The target is PqqD from an unclassified member of the Rhodospirillales, a peptide chaperone in the biosynthesis of pyrroloquinoline quinone. The binder is a nanobody (VHH) of 118 residues.

Target sequence: MNPALSEDGILVLPPWVRLRFDPVRGRHVLLAPERVLFPCPTAVAILERLGEGRRFGDLVETLAAEFDAPREVIARDVRAMMEDLLAQDFLTLRPSETVDG

Starting nanobody: QVQLVESGGGLVQAGGSLRLSCAASRSDVFVDSMGWYRQAPGKQRELVADISRGRSTNYADSVKGRFTIARDNAKNTAYLQMNSLKPEDTAVYYCNAGVGFLEQTNLWGQGTQVTVSS

Predicted starting complex, target first:
């Protein structure tokens, strides 16, 4: 079962996943213990903004301003990327800190 | 399947202008970089200009100040405005685009002839 990514979801790279530049290939790699992905430059820029955890809605607003693009276009593209990473365990949702938790 | 649809080439006198267009055939796919390479007879294909999703641009030295690249991210379309054309700009111009976030595929257009007469 894959929970839907909400506006309030807090996205973070898990401690076993690293984003590294590979000088031999001349590109970034997203590393997990038994798997590797090769994110495009835009995906790298997005992943670098996650820090110790980033709310999905806030990430979308930041990227819309930086790319000077409609929020709806940014949200569609970023959601698709994030849900793919979540499904492959390259990304996690941090537990909620809301009062109903 | 996603294809690149090119238009806008042709024959022009030196000093003239042309505008090339390149559109991805689907708007529901993520297109990262877009740009043009060119190949003159007997020469290797060379970068002319590219533009990132965030609209950061890169130009070959031989075209700086004369060519301008832009993109419309909602339509997955890029445009190359070519001004002050020289006979040395004569080539087949190929659109190139990176498609996909996590396993990017590079697509090439079929090519557009640009001919600049002296």

The site on the target runs from a strand at Val36 and Leu37 through a loop, Phe38 to Cys40, into a helix bearing Pro41, Thr42, Ala43 and Ile46. It also includes the region around Phe67 and a helical stretch from Val73 to Leu85. Residues are numbered sequentially along each chain, without an antibody numbering scheme.

In the starting nanobody's CDR1, Phe30 rests against the target's Thr42 and Asp77, and Asp32 hydrogen bonds to the same threonine. In CDR2, Arg53 and Arg55 form salt bridges with the target's Asp77 and Asp68, respectively. In CDR3, Phe101 and Leu102 pair their backbones with the target loop. All structures and effects on binding here are a structure prediction model's presumably reasonable estimates, not measurements.

## Variant 1: R53L/L102A

In the R53L/L102A variant, the bond with the target is predicted to be weaker than in the starting design. Leucine cannot keep Arg53's salt bridge to target Asp77, and alanine lacks the bulk that Leu102 lays against target Pro39, Asp84 and Leu85. Either loss could matter, and the model finds no reliable pose to distinguish them.

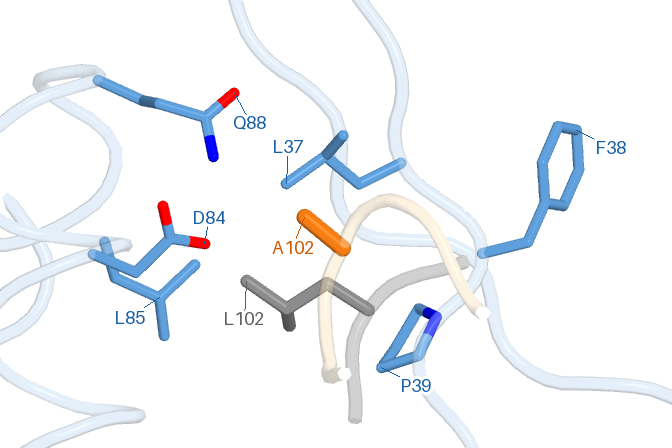
L102A near target Phe38, Pro39, Asp84 and Leu85, with the old side chain gray, the new one orange and target residues blue. The close-ups each come from a single predicted structure, whose polar contacts are dashed; the description keeps to bonds found in a majority of the models.

## Variant 2: F30R

As a result of F30R, predicted affinity decreases sharply from that of the starting design. A flexible, charged chain replaces the ring lying against target Thr42 and Asp77. Arginine might seem a natural partner for that aspartate, but no dependable complex emerges, suggesting that the ring's packing is worth more.

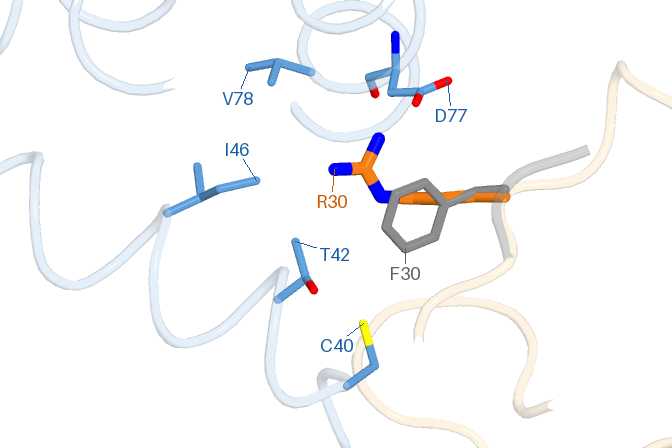
F30R laid onto the earlier design's pose, near target Thr42, Ile46 and Asp77.

## Variant 3: F30G/G100A

The F30G/G100A variant is expected to bind far less avidly than the starting design. Glycine removes the Phe30 ring, while Ala100 adds a methyl group where the binder only grazes target Cys40. The pose is uncertain. Loss of the ring would fit the result for F30R, although alanine may also contribute.

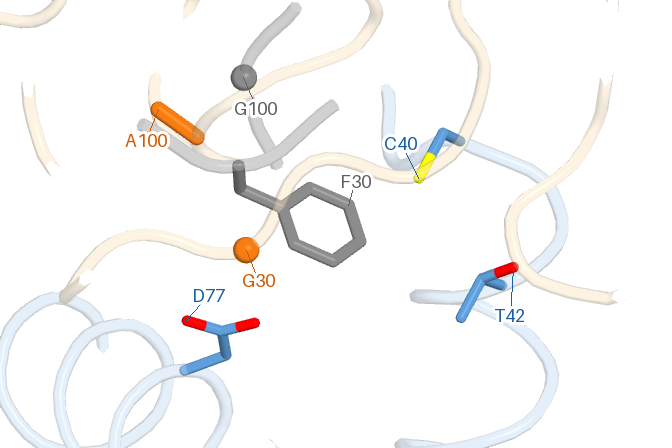
F30G and G100A with target Cys40, Thr42 and Asp77.

## Variant 4: D32E/F101M

According to the model, D32E/F101M likely enhances binding over the starting design. Glu32 keeps the hydrogen bonds to the backbone and side chain of target Thr42, and its longer chain now also lies against that residue and the adjacent Pro41. Met101 retains the backbone bond to target Cys40 and adds packing there, while losing target Asp77. Either mutation could explain the gain, and both are carried forward.

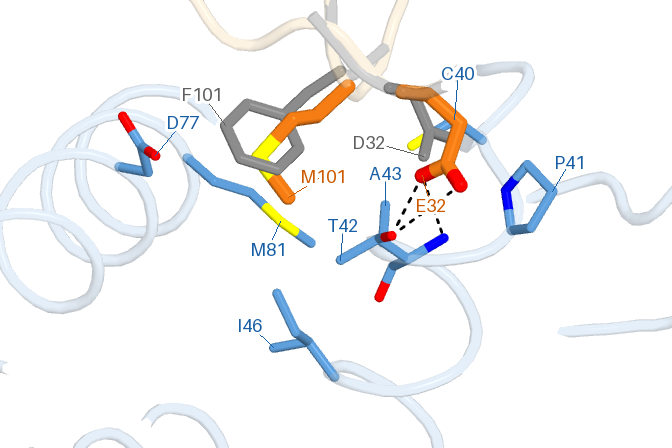
D32E and F101M with target Cys40, Pro41, Thr42, Ala43 and Met81.

## Variant 5: R53F

Relative to the best design so far, R53F is predicted to bind much better. Arg53 touches target Phe67 and pairs with target Asp77. Phenylalanine gives up the salt bridge and settles against target Phe67 and Ile74, while the binder's Met101 gains contact with target Ile46 and Asp77. Covering this hydrophobic patch apparently outweighs the charge pair, and R53F is kept.

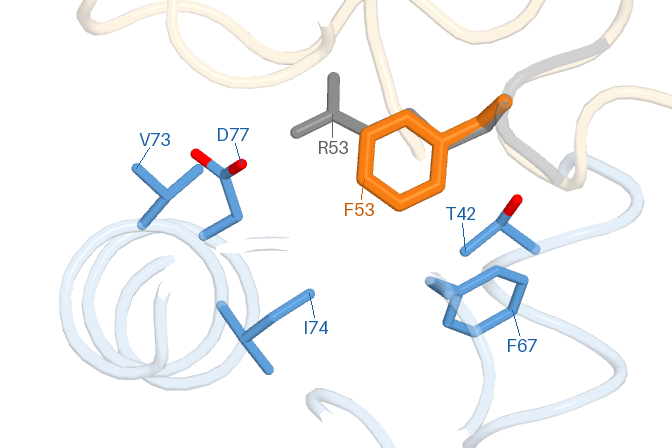
R53F with target Phe67, Ile74 and Asp77.

## Variant 6: D28E/M101F

In the D28E/M101F variant, the modelled bond is about as strong as in the best design so far. Asp28 leans on target Arg76, whereas Glu28 only brushes it. Phe101 keeps the backbone bond to target Cys40 but loses packing there and at target Ile46. The mutations may each be neutral or may offset one another, and neither is adopted.

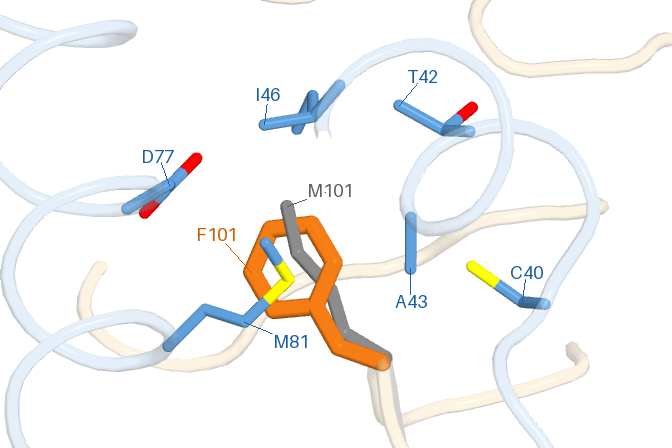
M101F with target Cys40, Ala43, Ile46, Asp77 and Met81.

## Variant 7: F53I

As a result of F53I, computed affinity falls far below that of the best design so far. Isoleucine still reaches target Phe67 but misses target Ile74, and CDR1 rearranges its contacts with target Arg76. Although the binder's Phe30 now meets that isoleucine, hydrophobicity alone seems insufficient at position 53, where the ring's reach and shape probably matter.

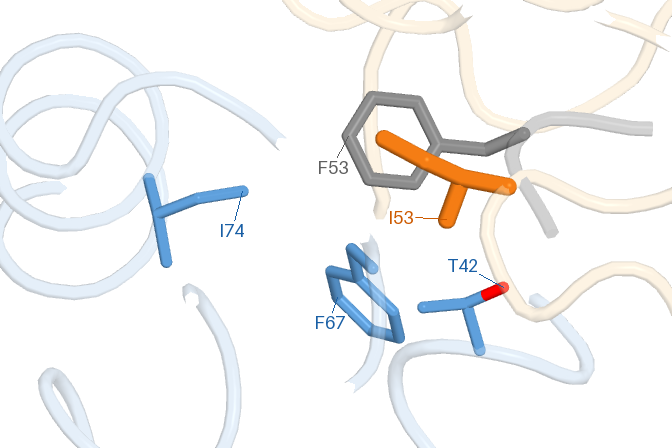
F53I with target Thr42, Phe67 and Ile74.

## Variant 8: E32N/M101F

The E32N/M101F variant is expected to bind far less avidly than the best design so far. The shorter, neutral Asn32 touches target Cys40 but no longer hydrogen bonds to target Thr42, and the binder's Leu102 loses its backbone bond to target Phe38. Phe101 preserves most of methionine's contacts, so the missing carboxylate is the likelier cause.

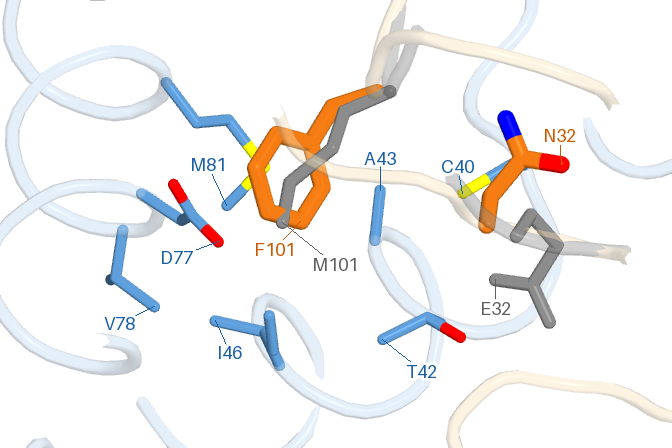
E32N and M101F with target Cys40, Thr42, Ile46 and Met81.

## Variant 9: D28E/G100A

By the model's account, D28E/G100A likely diminishes binding compared with the best design so far. Glu28 still rests on target Arg76, and Ala100, like glycine, hardly meets target Cys40. The contacts do not explain the decline.

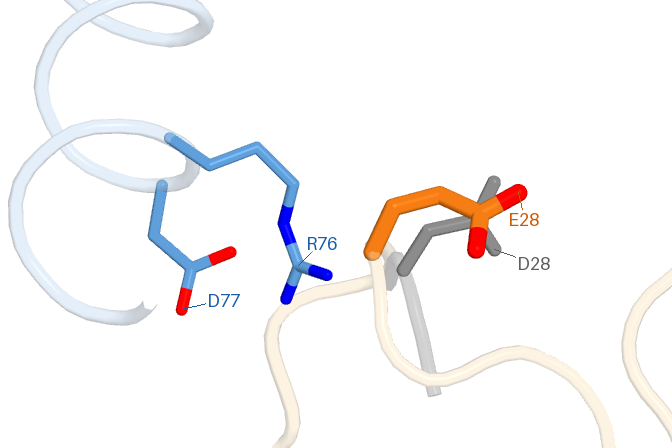
D28E with target Arg76 and Asp77.

## Variant 10: S27D/E32F/Q104I

Relative to the best design so far, S27D/E32F/Q104I is predicted to bind much worse. Phe32 covers target Cys40 and Pro41 but cannot hydrogen bond to target Thr42. Asp27 loses serine's backbone bond to target Arg76, while Ile104 keeps glutamine's contact with target Cys40. The lost hydrogen bonds are a plausible cause.

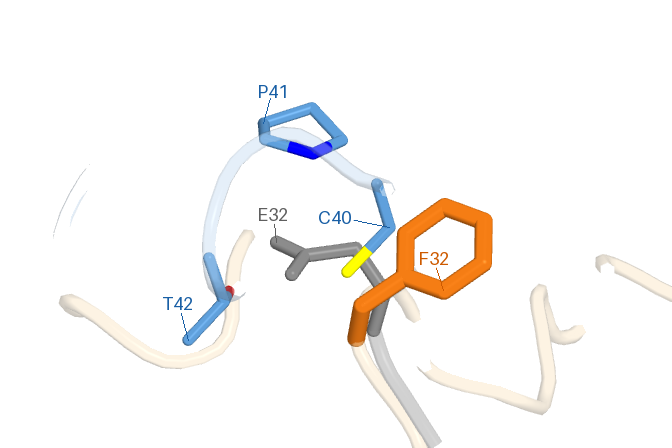
E32F with target Cys40, Pro41 and Thr42.

## Variant 11: S27L/E32G/M101F

In the S27L/E32G/M101F variant, the computed bond is far weaker than in the best design so far. Neither Leu27 nor Gly32 holds a lasting contact. Phe101 shifts toward target Val78, and CDR3 loses its backbone pairing with target Phe38 and Cys40. This suggests that changes in CDR1 can unseat the neighbouring loop.

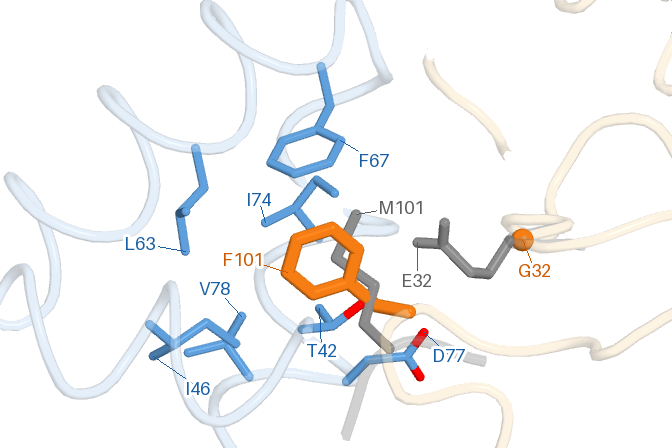
E32G and M101F near target Thr42, Ile46, Asp77 and Val78, with the old binder laid onto the new pose.

## Variant 12: G54N/M101F/L102I

As a result of G54N/M101F/L102I, predicted affinity increases over the best design so far. Asn54 lies against target Phe67, which glycine scarcely reaches, and Phe101 keeps most of methionine's contacts. Ile102 gains target Leu37 while leaving target Met81 and Asp84, and the backbone bond to target Phe38 passes from binder position 102 to Glu103. The new packing may help, but no mutation can be singled out. All three are carried forward.

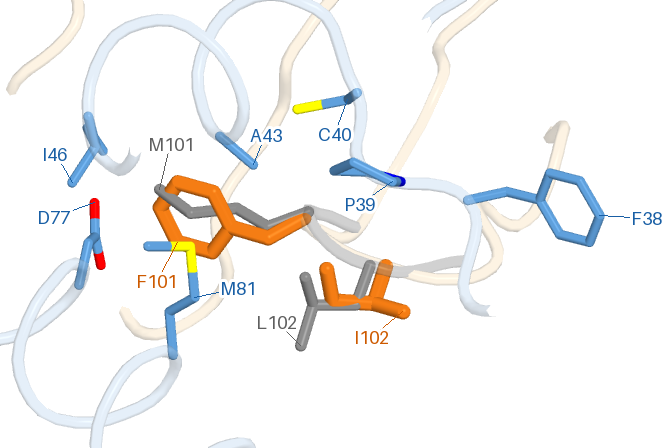
M101F and L102I with target Phe38, Pro39, Cys40 and Met81.

## Variant 13: D28S/V29Q/E32D

The D28S/V29Q/E32D variant is expected to bind less avidly than the best design so far. Ser28 and Gln29 make no persistent contact, and the binder's Ser27 loses its bond to target Arg76. Asp32 still hydrogen bonds to target Thr42 but falls short of target Pro41. Either loss could loosen the hold of CDR1.

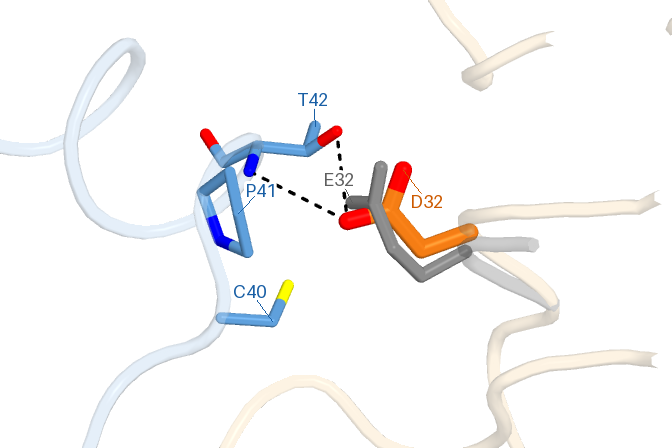
E32D with target Cys40, Pro41 and Thr42.

## Variant 14: E32N/R55G/E103D

The model indicates that E32N/R55G/E103D greatly diminishes binding compared with the best design so far. The mutations remove the carboxylate facing target Thr42 and the arginine bonded to the backbone of target Phe67, and shorten the residue paired with target Phe38. No trustworthy pose results, though variant 8 makes E32N a suspect.

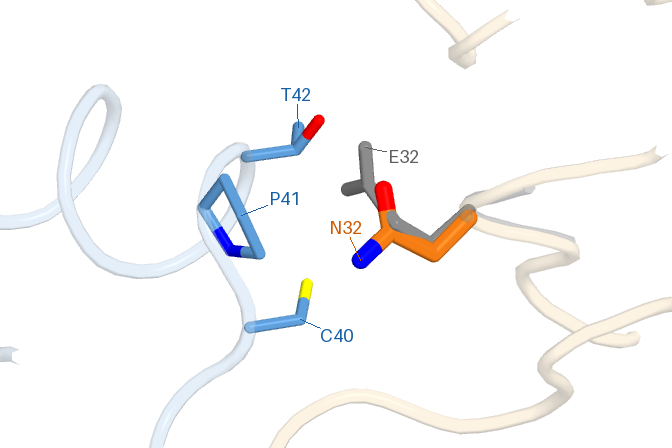
E32N laid onto the earlier design's pose, near target Cys40, Pro41 and Thr42.

## Variant 15: F30H/F53L/F101L

Relative to the best design so far, F30H/F53L/F101L is predicted to bind much worse. His30 gains a hydrogen bond to target Asp77, and Leu101 keeps the backbone bond to target Cys40 but loses target Ile46. Leu53 leaves target Phe67 and Ile74 for Thr42. Uncovering that patch probably contributes, as with F53I, although contacts elsewhere also disappear.

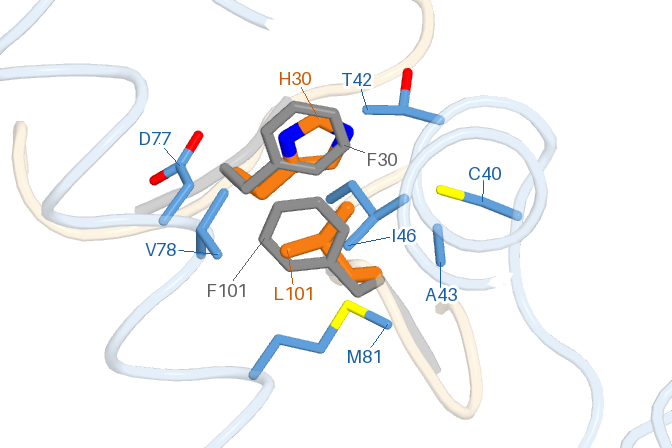
F30H and F101L with target Cys40, Thr42, Asp77 and Met81.

## Variant 16: F30K/F53H/G100A

In the F30K/F53H/G100A variant, the modelled bond is far weaker than in the best design so far. More polar side chains replace the rings that cover target Thr42, Asp77, Phe67 and Ile74. Poorer packing is a reasonable inference, but the binder cannot be placed with confidence, and the role of Ala100 is unresolved.

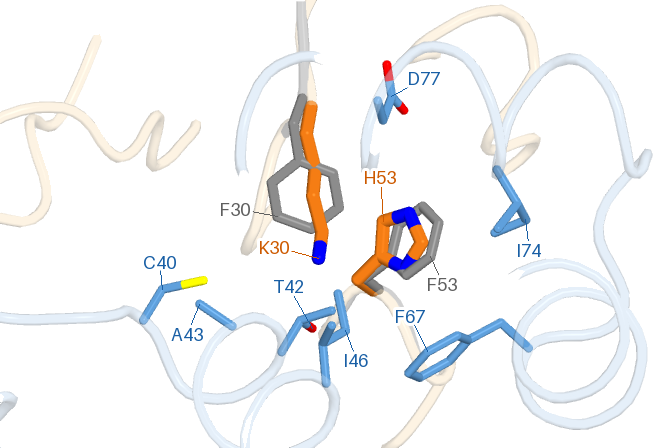
F30K and F53H laid onto the earlier design's pose, near target Thr42, Phe67, Ile74 and Asp77.

## Variant 17: D28Y/F101Q/Q104F

As a result of D28Y/F101Q/Q104F, computed affinity drops steeply from the best design so far. Polar glutamine replaces the ring beside target Ala43, Ile46 and Met81, while bulky rings replace the residues touching target Arg76 and Cys40. Lost hydrophobic contact or crowding could be responsible, but the pose is too uncertain to tell.

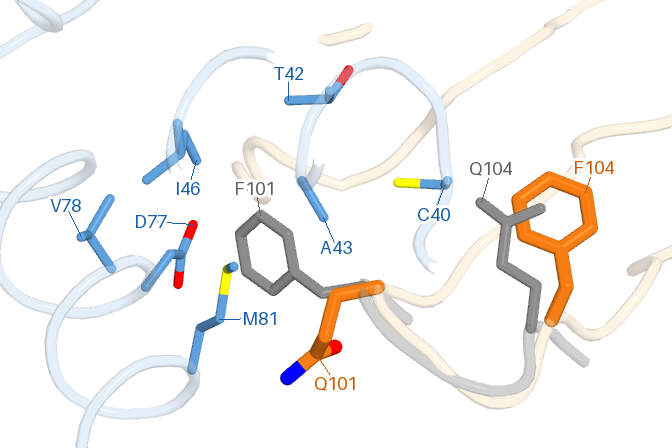
F101Q and Q104F with target Cys40, Ala43, Ile46 and Met81.

## Variant 18: E32V/F101W

The E32V/F101W variant is expected to bind far less avidly than the best design so far. Valine's side chain cannot hydrogen bond to target Thr42, and tryptophan may be too large for the space by target Ile46 and Met81. Without a reliable pose, both explanations remain tentative.

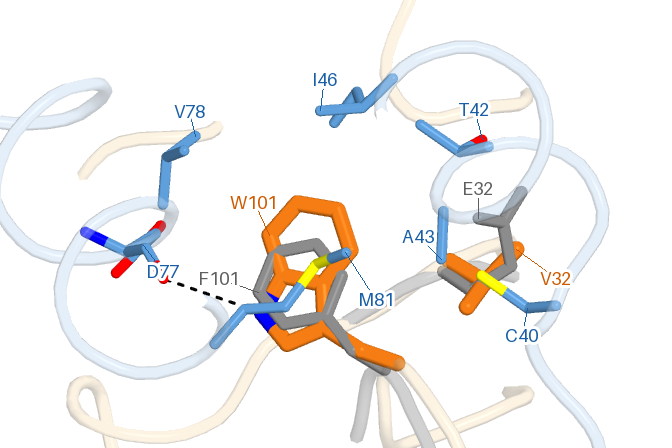
E32V and F101W with target Cys40, Thr42, Ile46 and Met81.

## Variant 19: F30Y/N54D

According to the model, F30Y/N54D likely diminishes binding compared with the best design so far. Tyr30 keeps the ring's contacts and adds a hydrogen bond to target Thr42, while Asp54 still meets target Phe67. The contacts show no clear cause, though partly burying a hydroxyl or a charge can be costly.

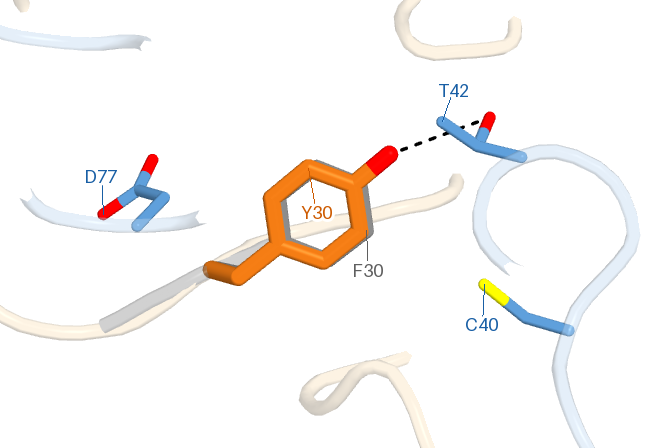
F30Y with target Cys40, Thr42 and Asp77.

## The resulting design

The best design overall is variant 12, which carries D32E/R53F/G54N/L102I, with position 101 back at its original phenylalanine. It is predicted to bind far better than the starting nanobody, and its interface is modelled with confidence.

Final nanobody: QVQLVESGGGLVQAGGSLRLSCAASRSDVFVESMGWYRQAPGKQRELVADISFNRSTNYADSVKGRFTIARDNAKNTAYLQMNSLKPEDTAVYYCNAGVGFIEQTNLWGQGTQVTVSS

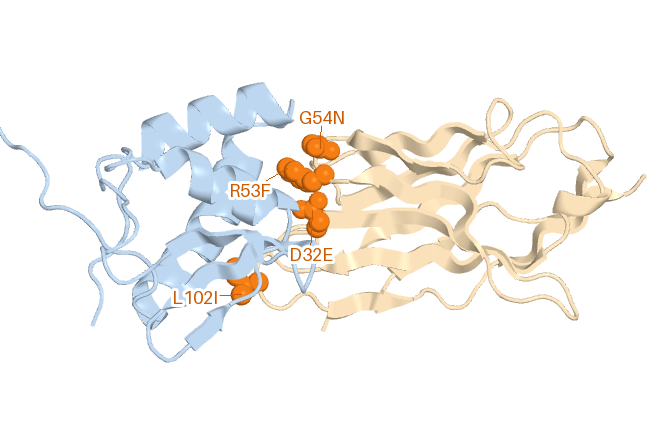
The whole final complex, with the target pale blue, the binder pale orange and side chains that differ from the start as orange spheres.

## What the target wants

The predictions favor an interface built on binder positions 30, 32, 53 and 101. The clearest evidence, from single mutations, supports phenylalanine at 30, against target Thr42 and Asp77, and at 53, against target Phe67 and Ile74. Position 32 appears to need a carboxylate for target Thr42, with glutamate offering extra reach. Position 101 accepts phenylalanine or methionine beside target Ala43, Ile46 and Met81.

Around this core, the favored design pairs its CDR3 backbone with target Phe38 and Cys40, places an aliphatic side chain at binder position 102, and keeps CDR1 against target Arg76. The predictions argue against removing the acid at binder position 32 or putting small, aliphatic or polar residues in place of the rings at 30 and 53. They also counsel caution with alanine at 100 and leucine, glutamine or tryptophan at 101, although these appear only alongside other mutations.